# Mutating an antibody Fv against an AsnC/Lrp ligand-binding domain protein

The target is the transcription regulator AsnC/Lrp ligand binding domain-containing protein.

Target sequence: MATRAFILIETQVGRVRDVITELRTYDDVKTADAITGPYDVIALIESEDMGAVADLVTGKVQGIRGVMRTITCVTAG

Starting Fv (VH and VL, each numbered sequentially): VH: EVQLVQSGAEVKKPGSSVKVSCKASGYTFTNDIIHWVRQAPGQGLEWIGEINANTDYIKYNQKFKDRATLTVDKSTSTAYMELSSLRSEDTAVYYCAREFMFSDISALDVWGQGTLVTVSS VL: DIQMTQSPSSVSASVGDRVTITCKASQSVEDFLAWYQQKPGKSPKLLIYKANNLQSGVPSRFSDSGSGTDFTLTISSLQPEDFATYFCQQNVSSPATFGGGTKVEIK

Predicted structure:
Amino acid sequence: MATRAFILIETQVGRVRDVITELRTYDDVKTADAITGPYDVIALIESEDMGAVADLVTGKVQGIRGVMRTITCVTAG
Amino acid sequence: EVQLVQSGAEVKKPGSSVKVSCKASGYTFTNDIIHWVRQAPGQGLEWIGEINANTDYIKYNQKFKDRATLTVDKSTSTAYMELSSLRSEDTAVYYCAREFMFSDISALDVWGQGTLVTVSS
Amino acid sequence: DIQMTQSPSSVSASVGDRVTITCKASQSVEDFLAWYQQKPGKSPKLLIYKANNLQSGVPSRFSDSGSGTDFTLTISSLQPEDFATYFCQQNVSSPATFGGGTKVEIK
Repeated sequence: MATRAFILIETQVGRVRDVITELRTYDDVKTADAITGPYDVIALIESEDMGAVADLVTGKVQGIRGVMRTITCVTAG
Repeated sequence: EVQLVQSGAEVKKPGSSVKVSCKASGYTFTNDIIHWVRQAPGQGLEWIGEINANTDYIKYNQKFKDRATLTVDKSTSTAYMELSSLRSEDTAVYYCAREFMFSDISALDVWGQGTLVTVSS
Repeated sequence: DIQMTQSPSSVSASVGDRVTITCKASQSVEDFLAWYQQKPGKSPKLLIYKANNLQSGVPSRFSDSGSGTDFTLTISSLQPEDFATYFCQQNVSSPATFGGGTKVEIK
């Protein structure tokens, strides 16, 4: 019963590739892709529970060089 | 105020290893990217690699990938660079330098004083 | 790898002179270019970051122009303390790379 979340990530200019590369090193990050629009990267996270999702976002994702802002979108369904 | 204080000069024989320390003064450096740069006598600056002191993610210059090891000890706010299989061409001053990761600067705003490593037989 | 080509390699100048140093990147770095000053026996010191931004404590006689691939550092009126070696750097693409340096010497 994995918890799924999509993380929208705004990056510093020129850092999109680096952020994606580091994201893909984390086991719970299943996909990480460059996107168009107001955010630069979308990552799919699958973790054991919401606590694990929050820990990954605050303990790792937000500390990645070039990450400016994140929005966590937990699946509603 | 952030200061980076490096370990003292070292004289090494070819084939040995050196480990240079870089201690952040005045606070815990988990918001920093620590870069390592060397400068051979009379030469320019050569980037060795960087480590994210928060995530422990490392990037190496391909030239040093097989010989350099970057680590951090968060409890002592100290970064380390180890270079193995030393040869005379590795004689240089080794610098650590900080990039503050939560700004849009992408530059090295604080530098250590440098550590001279001399490799001679 | 982005190559940074700096010119000239050295400049002989007098106090009060205007000095310009150029830095060319092999690929666009947008405005993410930094300039450093290094005096003999000392570590480099950040002067300018993200092209056109002076680091705190750096005199206004230092300025930068350019974007993309071509950048110029200008010292509008050279002072005795400005005799040093200057390096440009990009840190937008790994590996981070420096220009070869420009030594500014007393004429």

Every judgment of binding comes from a predicted interface, so structures and outcomes are computed, not measured.

1. VH E99->L is predicted to weaken binding greatly compared with the starting Fv, which remains the template, the best design so far. The glutamate in CDR-H3 forms salt bridges with target R15 and R65. Leucine cannot pair with either arginine, and the model finds no reliable placement for the variant, which suggests that the negative charge matters here.

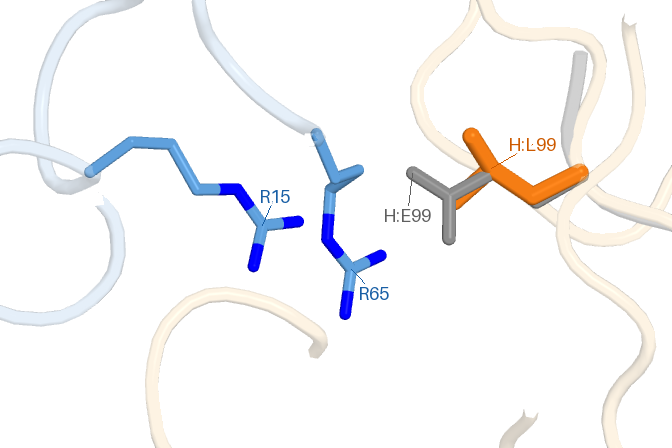
VH E99->L laid onto the template's pose, with the old side chain in gray, the new one in orange and target R15 and R65 in blue. Only one of the repeated predictions is pictured each time, with dashes for its possible hydrogen bonds; the text goes by what most predictions agree on, which may be fewer bonds.

2. VH Y57->L ranks far lower than the template. This CDR-H2 tyrosine rests against E22 on a target helix. Leucine is hydrophobic but lacks the flat ring and the hydroxyl, and with it the modelled complex becomes uncertain.

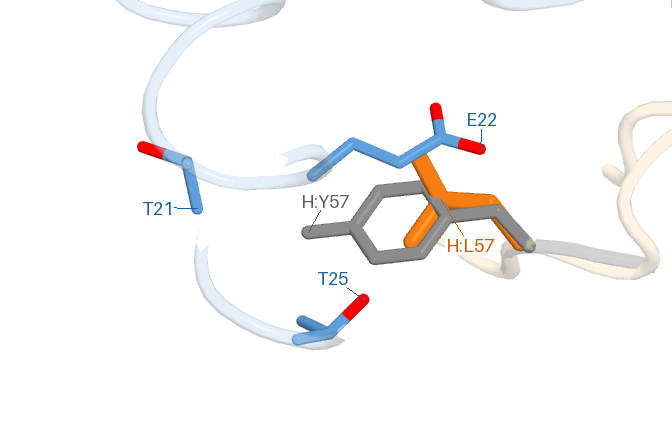
VH Y57->L laid onto the template's pose, beside target T21, E22 and T25.

3. With VH Y57->K, predicted affinity is much lower. Lysine could in principle replace the tyrosine's contact with a salt bridge to target E22, but no dependable binding mode emerges. Opposite charge alone seems a poor substitute for tyrosine.

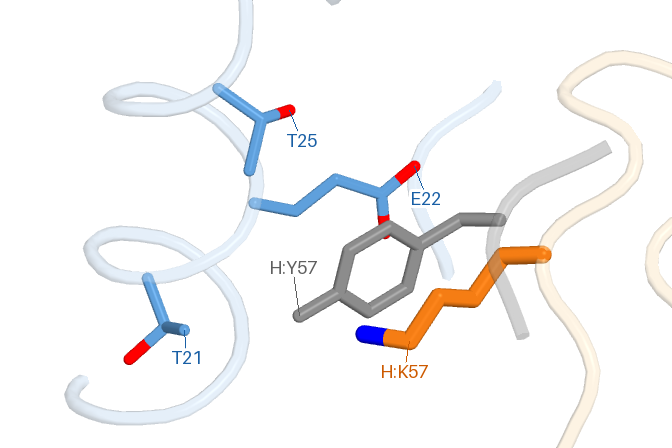
VH Y57->K with target T21, E22 and T25.

4. VL F32->Y leaves predicted binding about the same and is not kept. The CDR-L1 phenylalanine lies against target V13, which the tyrosine only grazes. VL V92 loses its contact with target G14, while VH K59 no longer sits near the similarly charged target R15. These changes may offset one another.

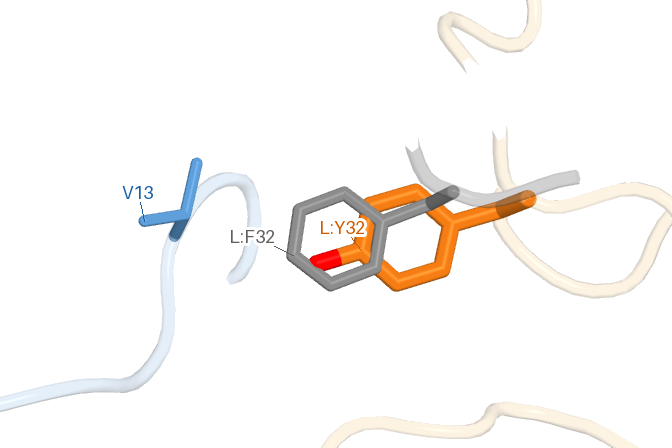
VL F32->Y beside target V13.

5. VH D104->T ranks about level with the template, which stays unchanged. Aspartate and threonine at this CDR-H3 position both make only marginal contact with target Q12, so the acidic group appears to contribute little.

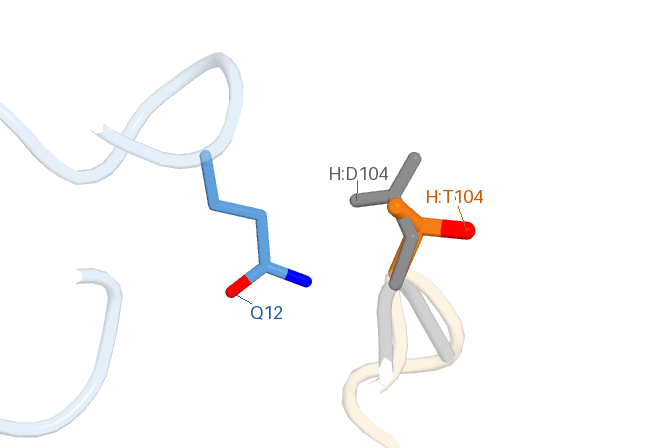
VH D104->T beside target Q12.

6. The VH Y57->T variant is far less likely to bind, by the model, and cannot be placed on the target with confidence. Short, branched threonine probably cannot cover the surface of target E22 as the tyrosine does.

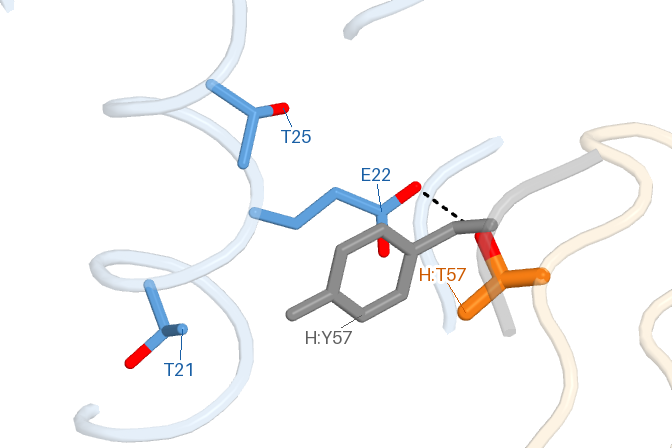
VH Y57->T with target T21, E22 and T25.

7. VH Y57->N lowers predicted affinity sharply. Asparagine offers a polar amide in place of the ring that meets target E22, yet the complex is again uncertain. With aliphatic, charged and small polar replacements all faring badly, the tyrosine's size and shape are the likely requirement, although its ring and hydroxyl have not been tested separately.

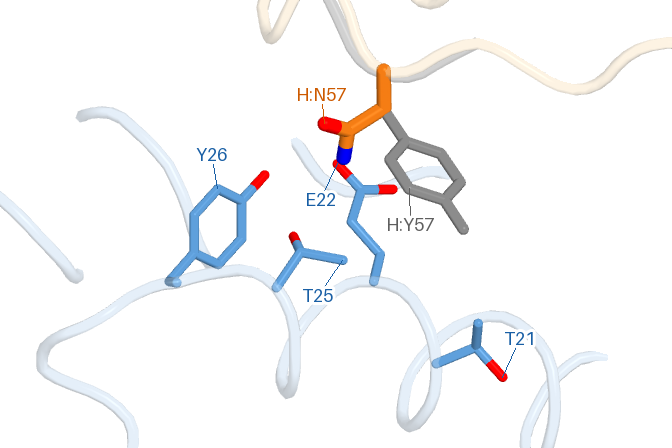
VH Y57->N laid onto the template's pose, near target T21, E22, T25 and Y26.

8. VH D104->F is predicted to strengthen binding greatly, and this variant becomes the template. Where aspartate hardly reaches target Q12, phenylalanine settles against target Q12, G66, V67 and M68. Its backbone also hydrogen-bonds to Q12, while that of VH S103 ceases to. Covering this largely nonpolar patch with a ring plausibly explains the gain. Elsewhere, VH N54 meets target G63, VL F32 meets target Q12 and G14, VL V92 leaves G14, and VH K59 is no longer close to target R15.

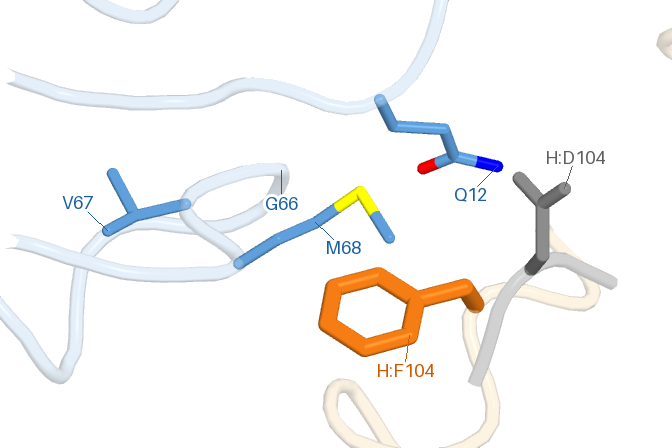
VH D104->F with target Q12, G66, V67 and M68.

9. VH E50->P ranks far below the new template. The CDR-H2 glutamate forms a salt bridge with target R65, and the proline variant has no trustworthy bound structure. Proline both removes the charge and constrains the backbone, so either effect could be responsible.

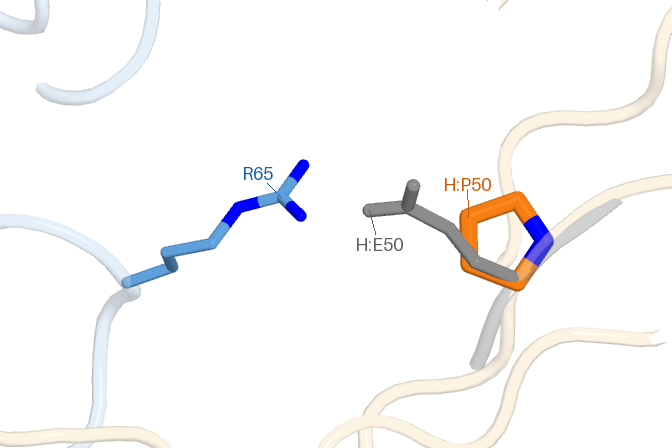
VH E50->P laid onto the template's pose, beside target R65.

10. For VH F104->I, the model predicts much weaker binding. Isoleucine still touches target Q12 but loses the backbone hydrogen bond and the contacts with target G66, V67 and M68. VL F32 also comes away from target Q12, G14 and R15. Hydrophobicity alone seems insufficient at VH 104 without the reach of the ring.

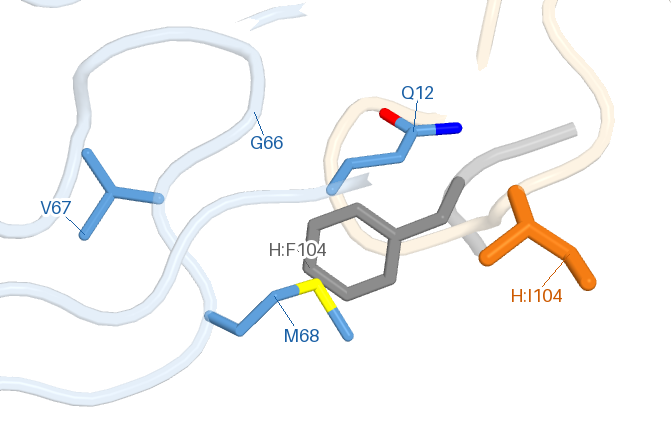
VH F104->I with target Q12, G66, V67 and M68.

11. VL F32->Y, now on the template carrying VH F104, makes little difference to predicted affinity and is not adopted. Phenylalanine contacts target Q12, G14 and R15, whereas tyrosine contacts Q12 and V13 and hydrogen-bonds to the V13 backbone. VH F104 loses touch with target G66. The new hydrogen bond appears to be part of an even trade.

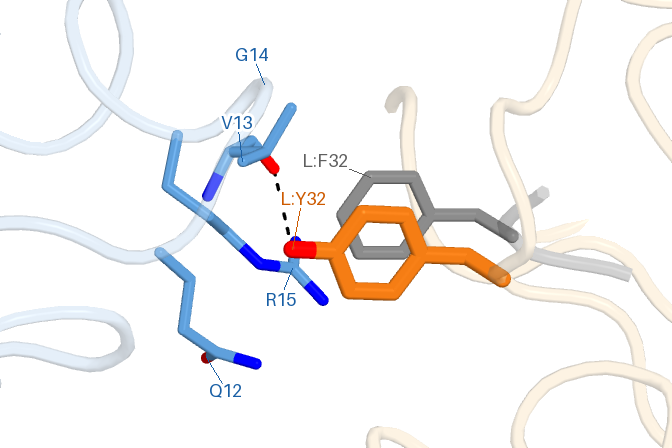
VL F32->Y with target Q12, V13, G14 and R15.

12. VH N54->R is predicted to weaken binding. In CDR-H2, arginine keeps the asparagine's contact with target G63 and adds a hydrogen bond to the backbone of target T58. However, VL F32 loses its contacts with target Q12, G14 and R15, which may outweigh the local gain.

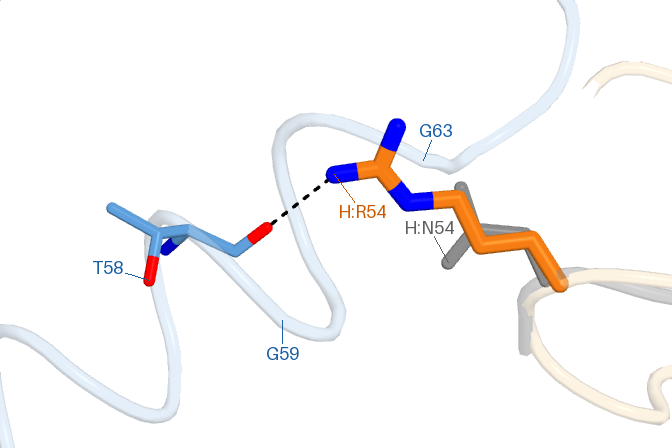
VH N54->R with target T58, G59 and G63.

13. VH S106->D makes the Fv less likely to bind, by the model. The CDR-H3 serine hydrogen-bonds to target R15, while aspartate forms a salt bridge with it and a hydrogen bond to target Q12. The cost may lie elsewhere: VH K59 now sits near the positive charge of R15, and VL F32 separates from target Q12, G14 and R15.

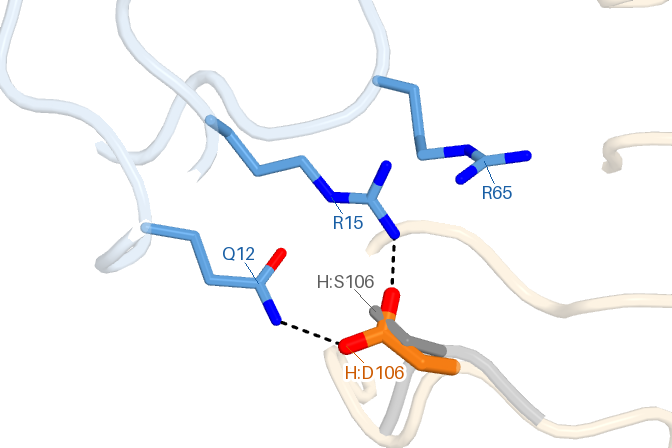
VH S106->D with target Q12, R15 and R65.

14. VL N91->G ranks much lower. The backbone hydrogen bond from this CDR-L3 position to target R15 survives, and VH S106 gains a hydrogen bond to target Q12. Against that, VL F32 loses target G14 and R15, and VH N54 loses target G63. Glycine may loosen a loop that the asparagine side chain helps to hold in shape.

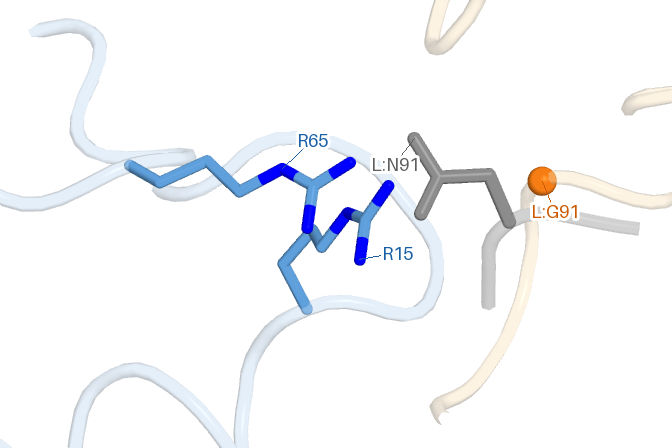
VL N91->G with target R15 and R65.

15. With VH N54->F, predicted affinity is higher, and the mutation joins VH F104 in the template. Asparagine touches only target G63, whereas phenylalanine extends along the helix over T58, G59 and G63. Nearby, VH D56 gains a salt bridge with target K60. Glycines leave the helix backbone exposed, which probably suits a flat ring better than a small amide or a flexible, charged arginine.

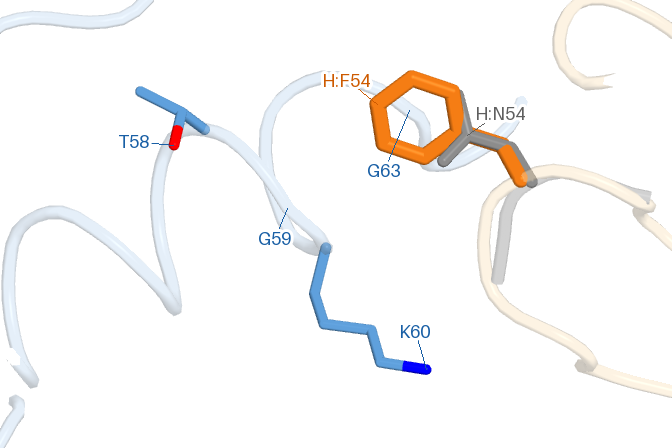
VH N54->F with target T58, G59, K60 and G63.

16. VH I33->W is predicted to weaken binding severely. The CDR-H1 isoleucine sits against target R65, the arginine also held by VH E50 and E99. Bulky tryptophan may crowd this arrangement, although the variant's structure is too uncertain to show a clash.

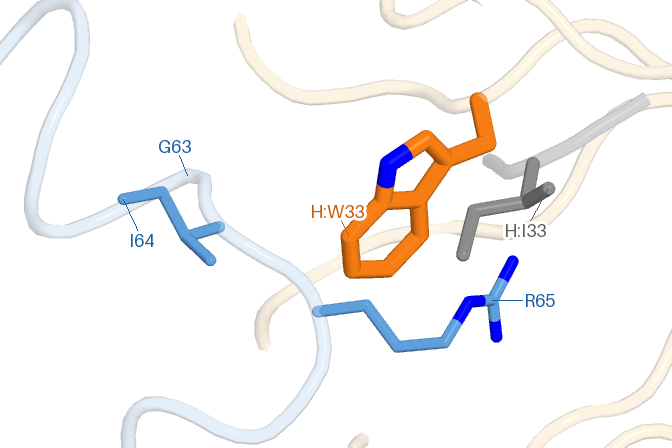
VH I33->W laid onto the template's pose, near target G63, I64 and R65.

17. The VH M101->F variant ranks lower than the template. Methionine and phenylalanine at this CDR-H3 position both lie against target G63, so the contacts do not explain the difference.

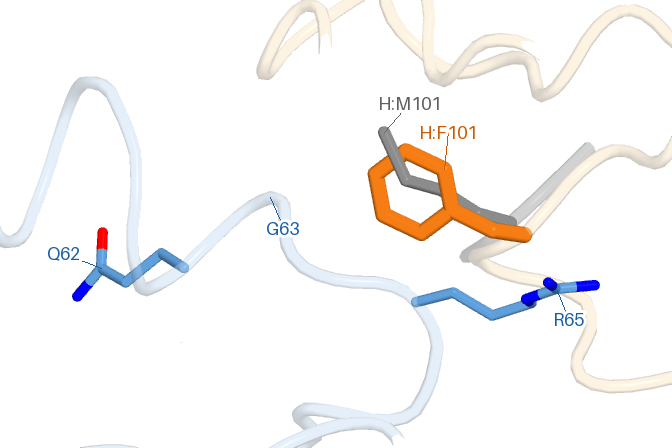
VH M101->F with target Q62, G63 and R65.

18. VL V92->Y is more likely to bind, by the model, and is carried forward. The CDR-L3 valine only brushes target R15 and D18, while the tyrosine residue forms a hydrogen bond to R15 through its own backbone. The side chain may therefore help indirectly, by adjusting the position of the loop.

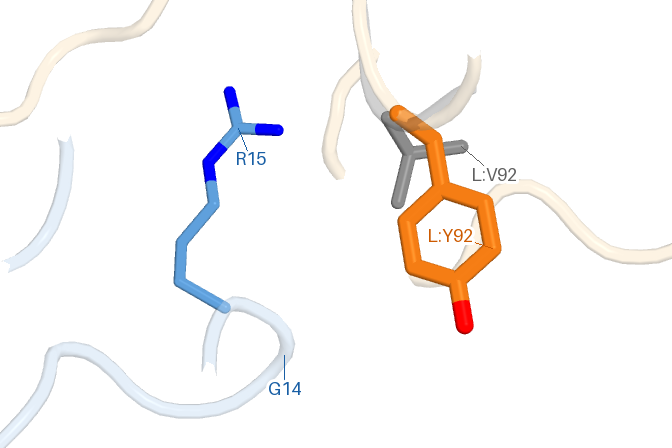
VL V92->Y with target G14 and R15.

The best design of the series is VH N54->F + VH D104->F + VL V92->Y. It ranks far higher than the starting Fv, and its interface is predicted with confidence.

Final sequence: VH: EVQLVQSGAEVKKPGSSVKVSCKASGYTFTNDIIHWVRQAPGQGLEWIGEINAFTDYIKYNQKFKDRATLTVDKSTSTAYMELSSLRSEDTAVYYCAREFMFSFISALDVWGQGTLVTVSS VL: DIQMTQSPSSVSASVGDRVTITCKASQSVEDFLAWYQQKPGKSPKLLIYKANNLQSGVPSRFSDSGSGTDFTLTISSLQPEDFATYFCQQNYSSPATFGGGTKVEIK

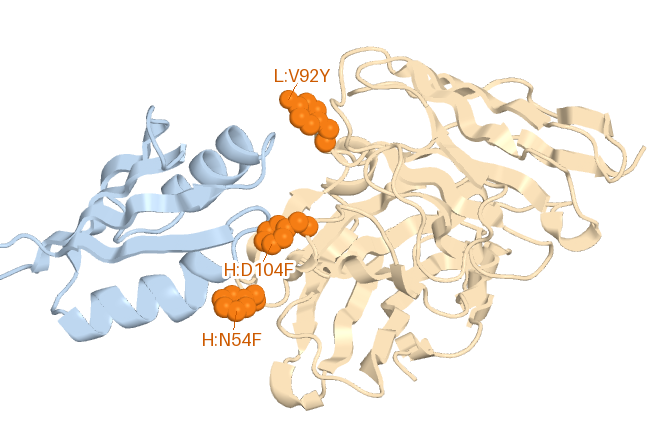
The final complex, with the target in pale blue, the Fv in pale orange and the side chains of VH F54, VH F104 and VL Y92 as orange spheres.

Against this target, the predictions favor acidic side chains at VH 50 and 99 to pair with target R65, a modestly sized hydrophobic residue beside that arginine at VH 33, and tyrosine at VH 57 against target E22. They favor phenylalanine at VH 104, over target Q12 and G66 to M68, where it brings the largest gain, and at VH 54, along the helix from target T58 to G63. Around target R15, they prefer neutral partners: serine at VH 106, the backbones of VL N91 and Y92, and a ring nearby at VL 32, where phenylalanine and tyrosine rank alike.

The predictions disfavor losing either glutamate, nonaromatic residues at VH 57 or 104, bulky rings at VH 33 or 101, and glycine at VL 91. They also disfavor arginine at VH 54 and aspartate at VH 106, whose new polar bonds come with lost packing elsewhere in the interface.